How does a small helical protein grip a surface where aromatic and aliphatic side chains lie among charges and exposed backbone groups? Every polar group it covers gives up water and needs a new partner. That is the problem posed by the strands and loops of our target, a DUF1508 domain-containing protein from Pseudomonas.

Target sequence: MRARFEIRWATSDGRYFHLKAPNGEIILFSETYKTLAGCENGIGSCREHAPYDRFYGRFVTKGEQFSFHVRAANNRIVGQSELYDSAHAREAGIAAVKRHAPQADVVDLTK

Starting binder, 70 residues in three helices: QSEAERRFRALIDRLYERFYAEVKDDPAHRQQLEFTENMAFSKVEEFGPDSAAALKAVLRLFRNFEDFIQ

Predicted complex (target, then binder):
Amino acid sequence: MRARFEIRWATSDGRYFHLKAPNGEIILFSETYKTLAGCENGIGSCREHAPYDRFYGRFVTKGEQFSFHVRAANNRIVGQSELYDSAHAREAGIAAVKRHAPQADVVDLTK
Amino acid sequence: QSEAERRFRALIDRLYERFYAEVKDDPAHRQQLEFTENMAFSKVEEFGPDSAAALKAVLRLFRNFEDFIQ
């Protein structure tokens, strides 16, 4: 399959997106948007910022799981990664987001 | 929507509401709670609402969120 952003229902009227890699793994997750237009703007921000290392923030949880954020230029977090078991897996996740987010199709599953 | 899917969404909503009361005045924690909720929805979709793996993944996500706000 090809990589894609999927727009899905979060709460009864809220939407979120996630980025699905070609292997079916979900590698980036959004916050909840109140409108479809907001969700689509969030996807656009991920596409715009994903190519550049400076927009990635890495962190480790207290449970020793590895994760990252993608931020927009205004420092708002526009995406958060899965929880990885190793720094190596996290770095592969970053590479996948850089590779796929700029050109991934959008599938709106709330329709 | 299957009954299993409805029950999983209800569980996630209950966990969200439980933590929302603790973090409602902290915008950064509120945003992280939304990420946690949406990751949980994605795990139910990925593993299926009838799977023990989905339940385990959801509970782990909210435990990590709880640790984050401590």

All structures and binding effects here are computed, not measured. Each trial mutates the working design, the best so far. Target residues are always introduced as such; all others are the binder's.

Trial 1. In helix 2, F35 lies against target F29, S30, E31, I77, G79 and Q80, while E37 grazes target T11 and T32. What does F35→L + E37→D do?

Prediction: The pair is strongly disfavored by the calculation. L35 misses target F29 and G79, and D37 remains marginal. Leucine probably cannot cover the ring's footprint, though neither mutation is tested alone.

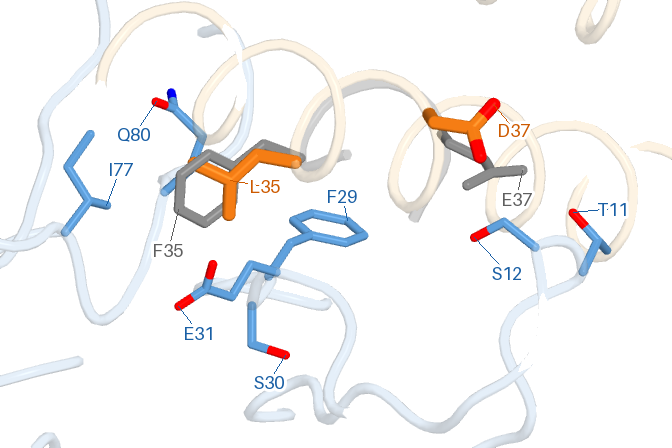
F35→L + E37→D, with old side chains gray, new ones orange, and target residues, including T11, F29 and I77, blue. Dashes in these pictures mark polar contacts in a single prediction; the description keeps to bonds found in a majority of the models.

Trial 2. In helix 3, N64 hydrogen-bonds to target Q65 and touches target L83; the backbone of D67 bonds to target K62. How does N64→L + D67→P fare?

Prediction: It is expected to reduce affinity. Neither new residue keeps a lasting contact, plausibly because leucine's side chain cannot hydrogen-bond and proline constrains the backbone.

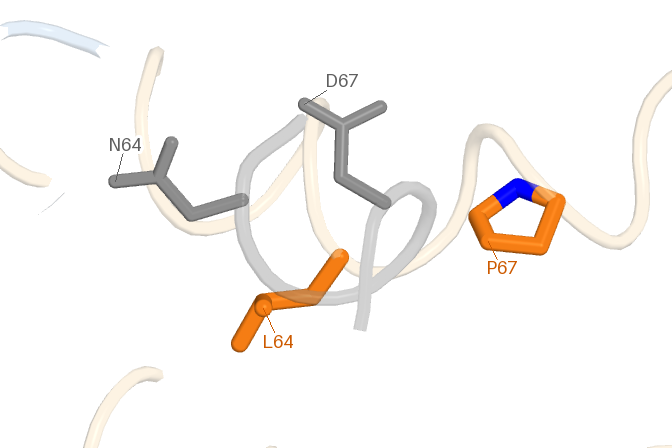
N64→L + D67→P, with the old binder superimposed on the new pose and no target residue near enough to draw.

Trial 3. Along helix 2, N38 hydrogen-bonds to target S30 and T32, F41 touches target A10 and Y16, S42 bonds to target Y16 and H18, and E45 pairs with target R8 and K20. What follows from N38→Y + F41→I + S42→Q + E45→L?

Prediction: This is a far poorer predicted binder. It cannot be placed reliably on the target, so disruption of that polar network is only a guess at the cause.

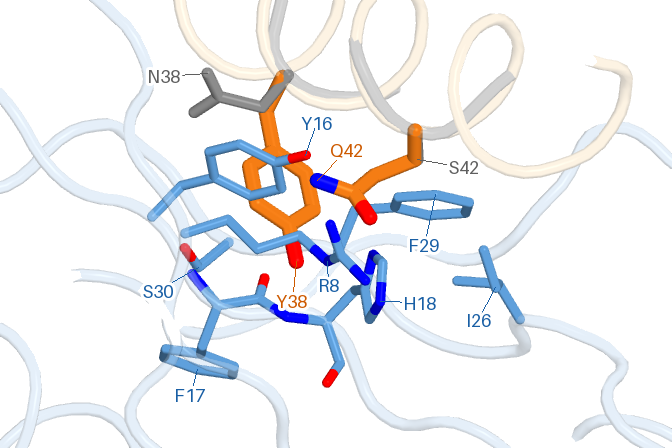
N38→Y + S42→Q, overlaid on the earlier pose near target Y16, H18, F29 and S30.

Trial 4. E34 bonds to the backbone of target T32 but sits near another acid, target E31. N38, besides its hydrogen bonds, rests on target Y16. What about E34→R + N38→L?

Prediction: The calculation strongly disfavors it, and no dependable binding geometry emerges. Arginine might complement the acid, but losing asparagine's bonds may outweigh that.

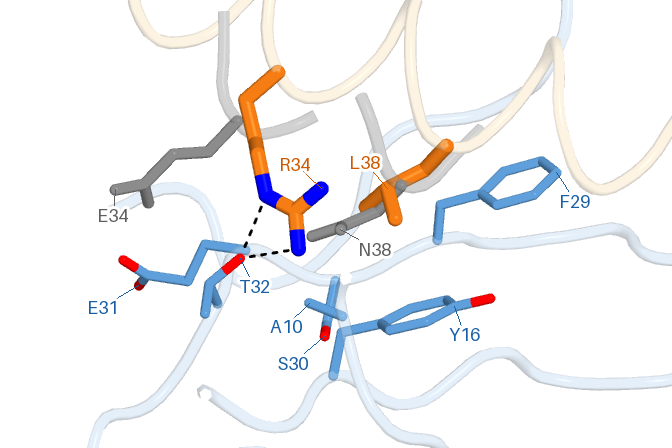
E34→R + N38→L near target Y16, S30, E31 and T32.

Trial 5. With E34 still beside target E31, and F41 on target A10 and Y16, what does E34→Q + F41→L bring?

Prediction: It is expected to enhance affinity, and both mutations enter the working design. Q34 keeps the backbone bond to target T32, presumably with less repulsion. L41 retains the ring's partners and adds target T11, which I12, D13 and E37 also now engage. Either mutation could be responsible.

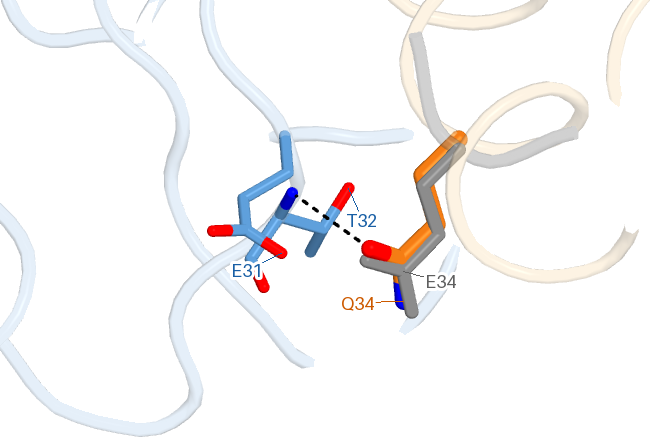
E34→Q beside target E31 and T32.

Trial 6. F35 covers the patch around target F29, E37 bonds to the side chain and backbone of target T11, E45 pairs with target R8 and K20, and N64 now touches target T61 and L83. How does F35→Y + E37→D + E45→M + N64→Q compare?

Prediction: Affinity is expected to fall sharply. Q64 bonds to target T61, but Y35 misses target G79, D37 loses the backbone bond, and M45 forms no salt bridges. These losses probably accumulate.

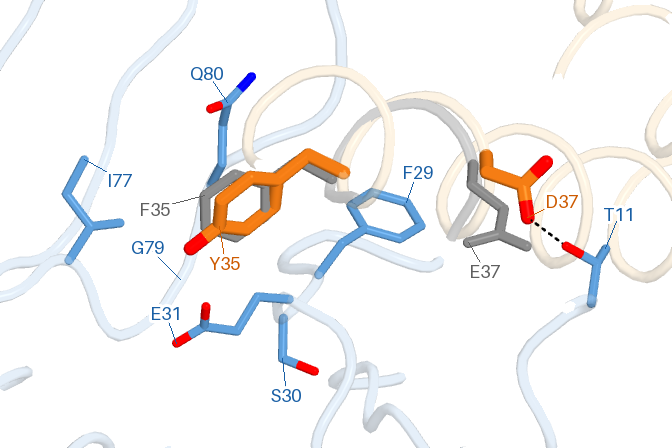
F35→Y + E37→D with target T11, F29, I77 and G79.

Trial 7. Q31 bonds to target E31 and the backbone of target I77, and N38 to target S30 and T32. R60 touches target Q65, and N64 target T61 and L83. What happens with Q31→V + N38→Y + R60→N + N64→Y?

Prediction: The set is heavily disfavored by the calculation, and its placement is too uncertain to read contacts. Valine lacks glutamine's bonding groups, and Y38 may crowd its site.

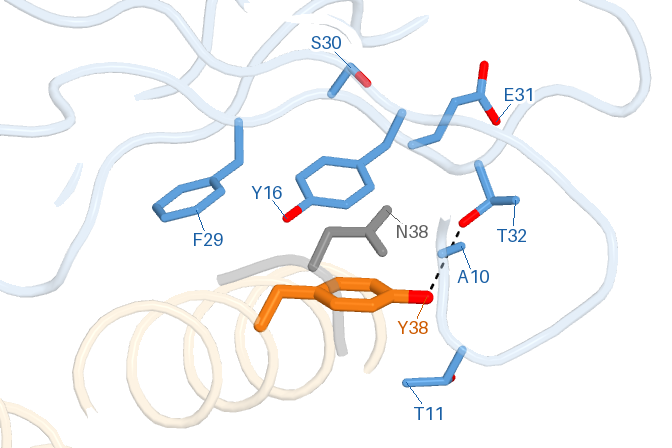
N38→Y among target Y16, F29, S30 and T32.

Trial 8. Q31 and F35 both meet target E31 and I77, E37 holds target T11, and N38 holds target S30 and T32. Where does Q31→L + F35→Y + E37→L + N38→Y lead?

Prediction: To a much poorer predicted binder, without a trustworthy pose. Every variant replacing N38 has behaved this way, which suggests its small amide matters, although other mutations always accompany the change.

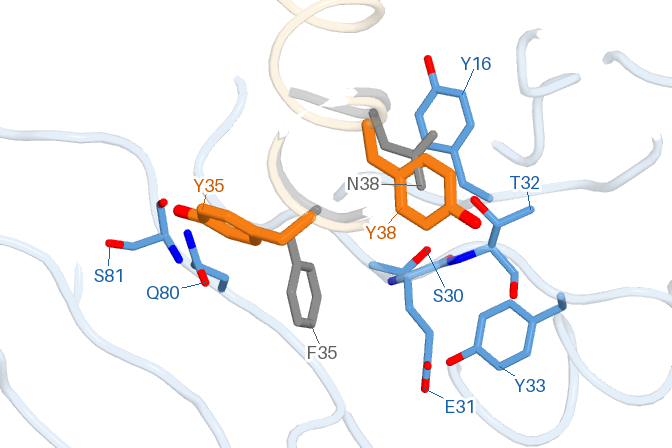
F35→Y + N38→Y, overlaid on the earlier pose near target Y16, S30, T32 and Q80.

Trial 9. D13 in helix 1 bonds to target T11, and loop residue P49 has no steady partner. N64 touches target T61 and L83, and D67 holds target K62. What comes of D13→S + P49→G + N64→E + D67→R?

Prediction: This is a better predicted binder and becomes the working design. S13 still touches target T11. E64 hydrogen-bonds to target T61 and the backbone of target G63, R67 adds packing on target G63, and the backbone of Q70 bonds to target K62. A firmer hold on this target loop is the likely gain, though no mutation is isolated.

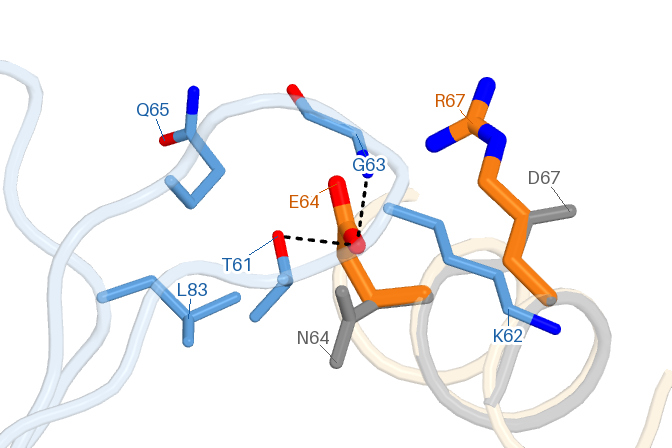
N64→E + D67→R against target T61, K62, G63 and L83.

Trial 10. K43 pairs with target E82, E46 brushes target E25 and I26, and E64 and Q70 bond to the loop around target K62. What does K43→L + E46→K + E64→R + Q70→R do?

Prediction: It is disfavored by the calculation. K46 gains a salt bridge to target E25, but L43 and R70 disengage, R64 only packs, and R67 releases target K62. The new bridge apparently cannot repay those losses.

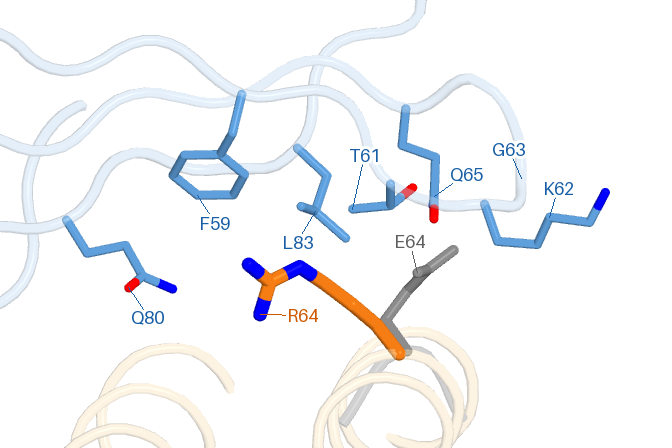
E64→R near target T61, K62, G63 and L83.

Trial 11. I12 touches target T11; S42 bonds to target H18 and rests on target I26 and F29. What is the effect of I12→V + S42→G?

Prediction: Expected affinity is about unchanged, and the working design stays. V12 keeps its contact, while G42 loses the hydrogen bond and merely skims the surface. That bond seems to contribute little, or new packing of M39 on target L83 compensates.

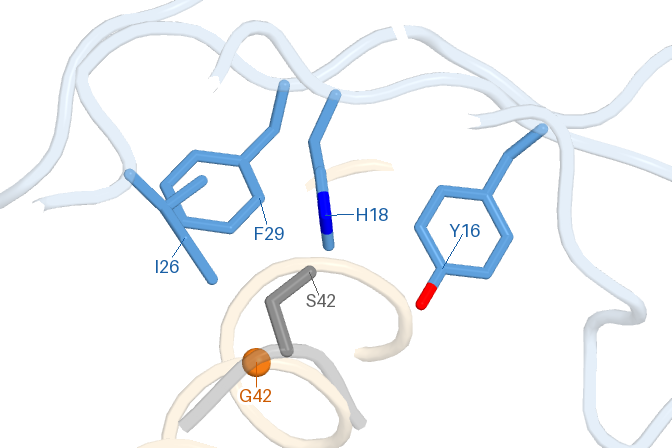
S42→G with target Y16, H18, I26 and F29.

Trial 12. A4 makes no lasting contact, whereas R60 now bonds to target Q65 and pairs with target D85. How does A4→L + R60→K fare?

Prediction: The calculation has no real preference, and neither mutation is kept. L4 stays out of the interface, and K60 preserves both interactions, so either cation appears to serve.

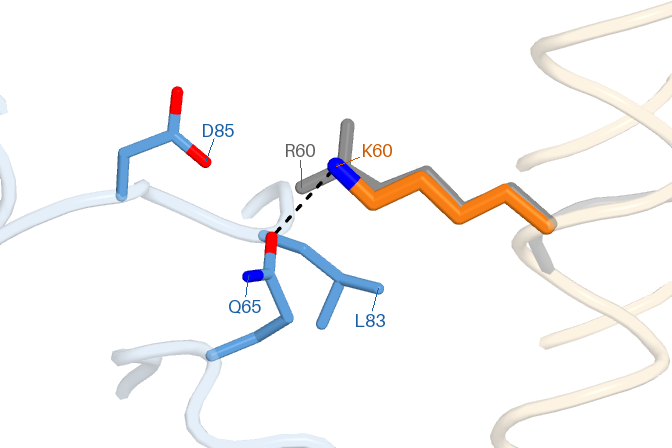
R60→K beside target Q65, L83 and D85.

Trial 13. S13 and E37 meet target T11, S51 in helix 3 has no regular partner, and R60 holds target Q65 and D85. What about S13→D + E37→Q + S51→E + R60→K?

Prediction: It is a comparable predicted binder and is not adopted. D13 scarcely reaches target T11, Q37 keeps only its side-chain bond there, E51 stays free, and K60 lacks the salt bridge. The contacts do not explain why this costs so little.

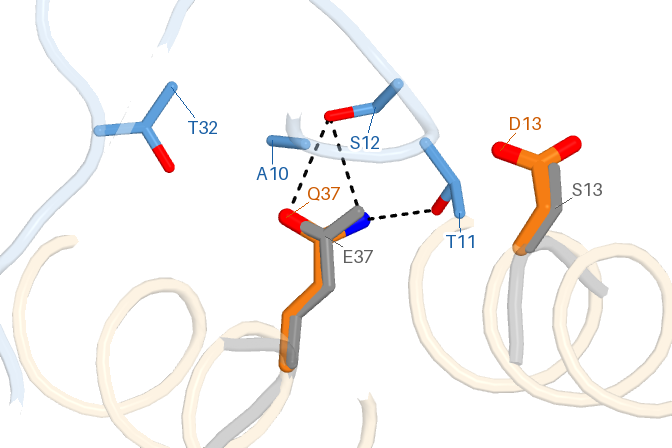
S13→D + E37→Q around target A10, T11, S12 and T32.

Trial 14. S13 touches target T11, Q32 bonds to target Q80, K43 pairs with target E82, and R67 lies along target K62 and G63. What follows from S13→Y + Q32→L + K43→N + R67→S?

Prediction: These mutations are expected to reduce affinity. Y13 keeps its contact, but L32 and N43 lose theirs, and S67 misses target G63. Removing polar partners from helix 2 probably contributes.

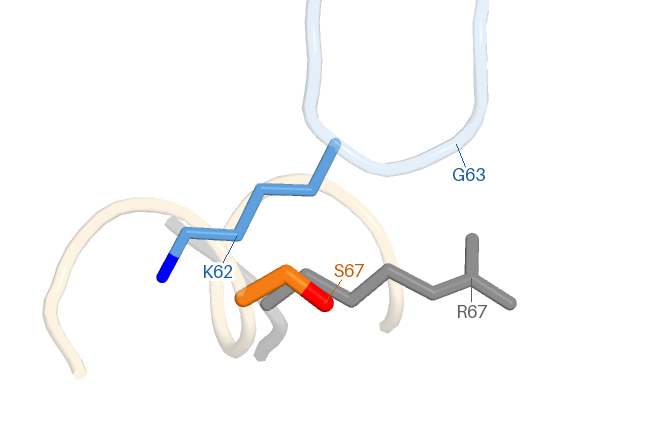
R67→S next to target K62 and G63.

Trial 15. S13 and E37 share target T11, Q31 bonds to target E31 and I77, and R67 covers target K62 and G63. How does S13→N + Q31→R + E37→N + R67→E compare?

Prediction: The result is a poorer predicted binder. R31 forms a salt bridge with target E31 but approaches target R76, whose positive charge may offset the benefit. N13 and N37 leave target T11, and E67 no longer covers target G63.

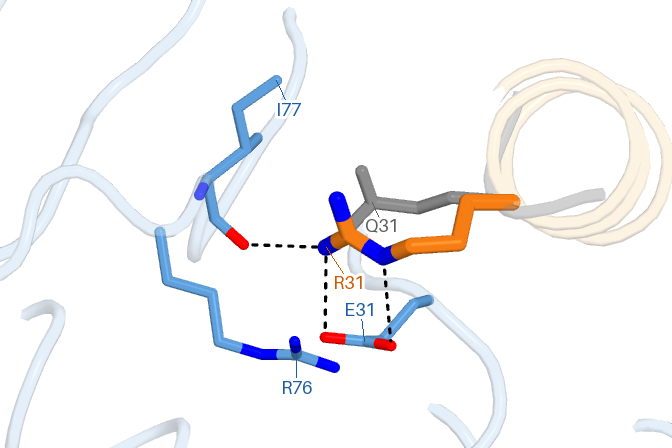
Q31→R with target E31, R76 and I77.

Trial 16. R9 in helix 1 bonds to the backbone of target W9 and A10, and Q31 to target E31 and I77. M39 rests on target F29 and E82, and R60 holds target Q65 and D85. What does R9→H + Q31→R + M39→W + R60→L bring?

Prediction: It is expected to reduce affinity greatly. W39 spreads onto target S81 and L83, but H9 loses the backbone bonds, L60 trades its polar partners for target L83, and R31 again nears target R76. Added packing seems unable to replace the polar anchors.

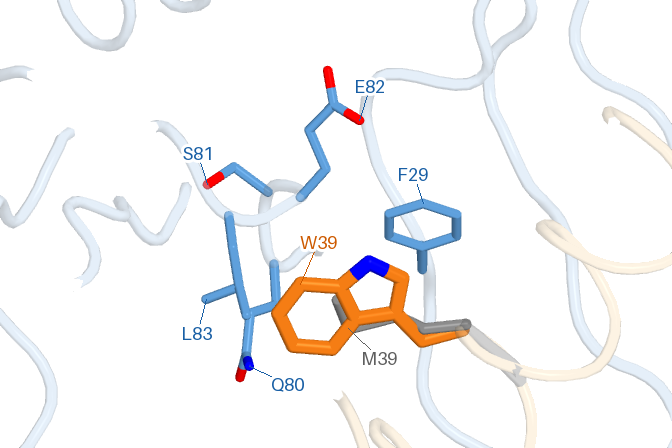
M39→W against target F29, S81, E82 and L83.

Trial 17. L61 leans on target L83, and R67 on target K62 and G63. What happens with L61→I + R67→K?

Prediction: Modelled affinity is much the same, so the working design stands. I61 only grazes target L83, and K67 holds target K62 alone. M39 now reaches target L83, perhaps making up the difference.

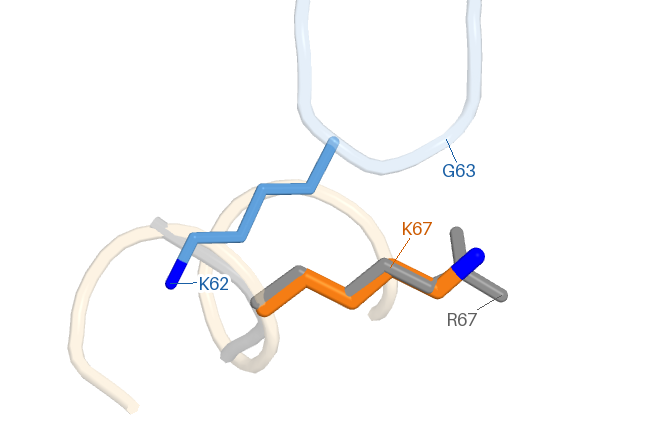
R67→K beside target K62 and G63.

Trial 18. E37 bonds to target T11, M39 touches target F29 and E82, L61 touches target L83, and E64 bonds to target T61 and G63. Where does E37→D + M39→Q + L61→V + E64→N lead?

Prediction: The combination is disfavored by the calculation. D37 loses its backbone bond, Q39 keeps only target F29, V61 disengages, and N64 packs without hydrogen-bonding. The shorter side chains at 37, 61 and 64 probably lack reach.

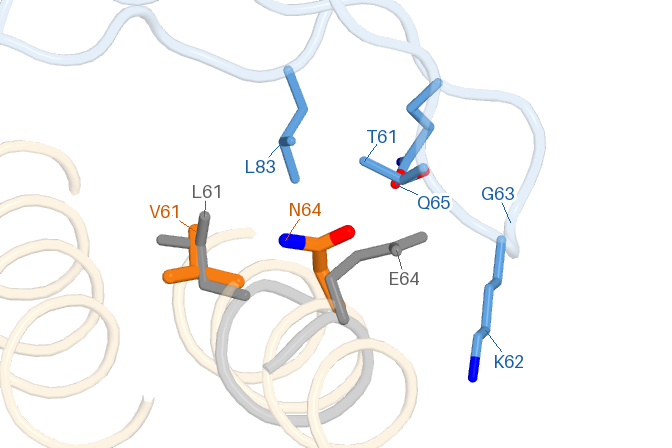
L61→V + E64→N near target T61, G63 and L83.

The best design overall comes from trial 9 and carries D13→S + E34→Q + F41→L + P49→G + N64→E + D67→R. It is a far better predicted binder than the start, with a confidently modelled interface.

Final sequence: QSEAERRFRALISRLYERFYAEVKDDPAHRQQLQFTENMALSKVEEFGGDSAAALKAVLRLFREFERFIQ

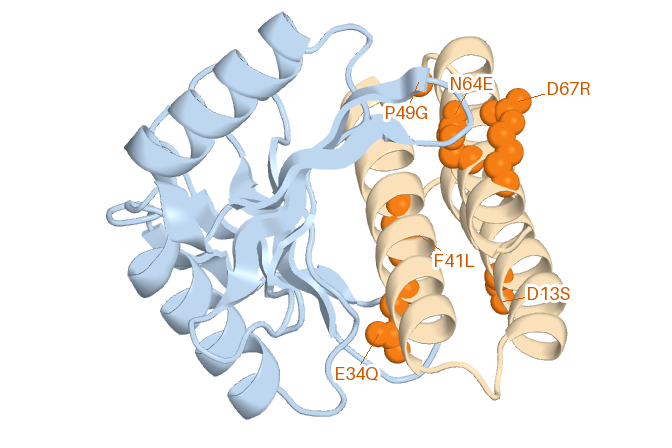
The final complex, with the target pale blue, the binder pale orange, and side chains that differ from the start as orange spheres.

So what does this target want? Since mutations always came in groups, each preference is an inference. At the center, on helix 2, the predictions favor phenylalanine at 35 over target F29 and G79, and a small amide at 38 for target S30 and T32. Around these they favor neutral glutamines at 31 and 34 beside target E31, hydrophobic M39 and L41, and a long polar side chain at 37 for target T11. Q32, K43 and E45 supply partners for target Q80, E82 and R8, respectively.

On the flanks, the predictions favor arginine at 9 for the target's backbone, a cation at 60, leucine or isoleucine at 61, glutamate at 64, and arginine or lysine at 67 along the loop around target K62. Positions 4, 12, 42 and 51 tolerate the changes tried. The predictions argue against bulky or nonpolar replacements at 38, shortening 37, arginine at 31, proline at 67, and trading matched polar contacts for hydrophobic bulk.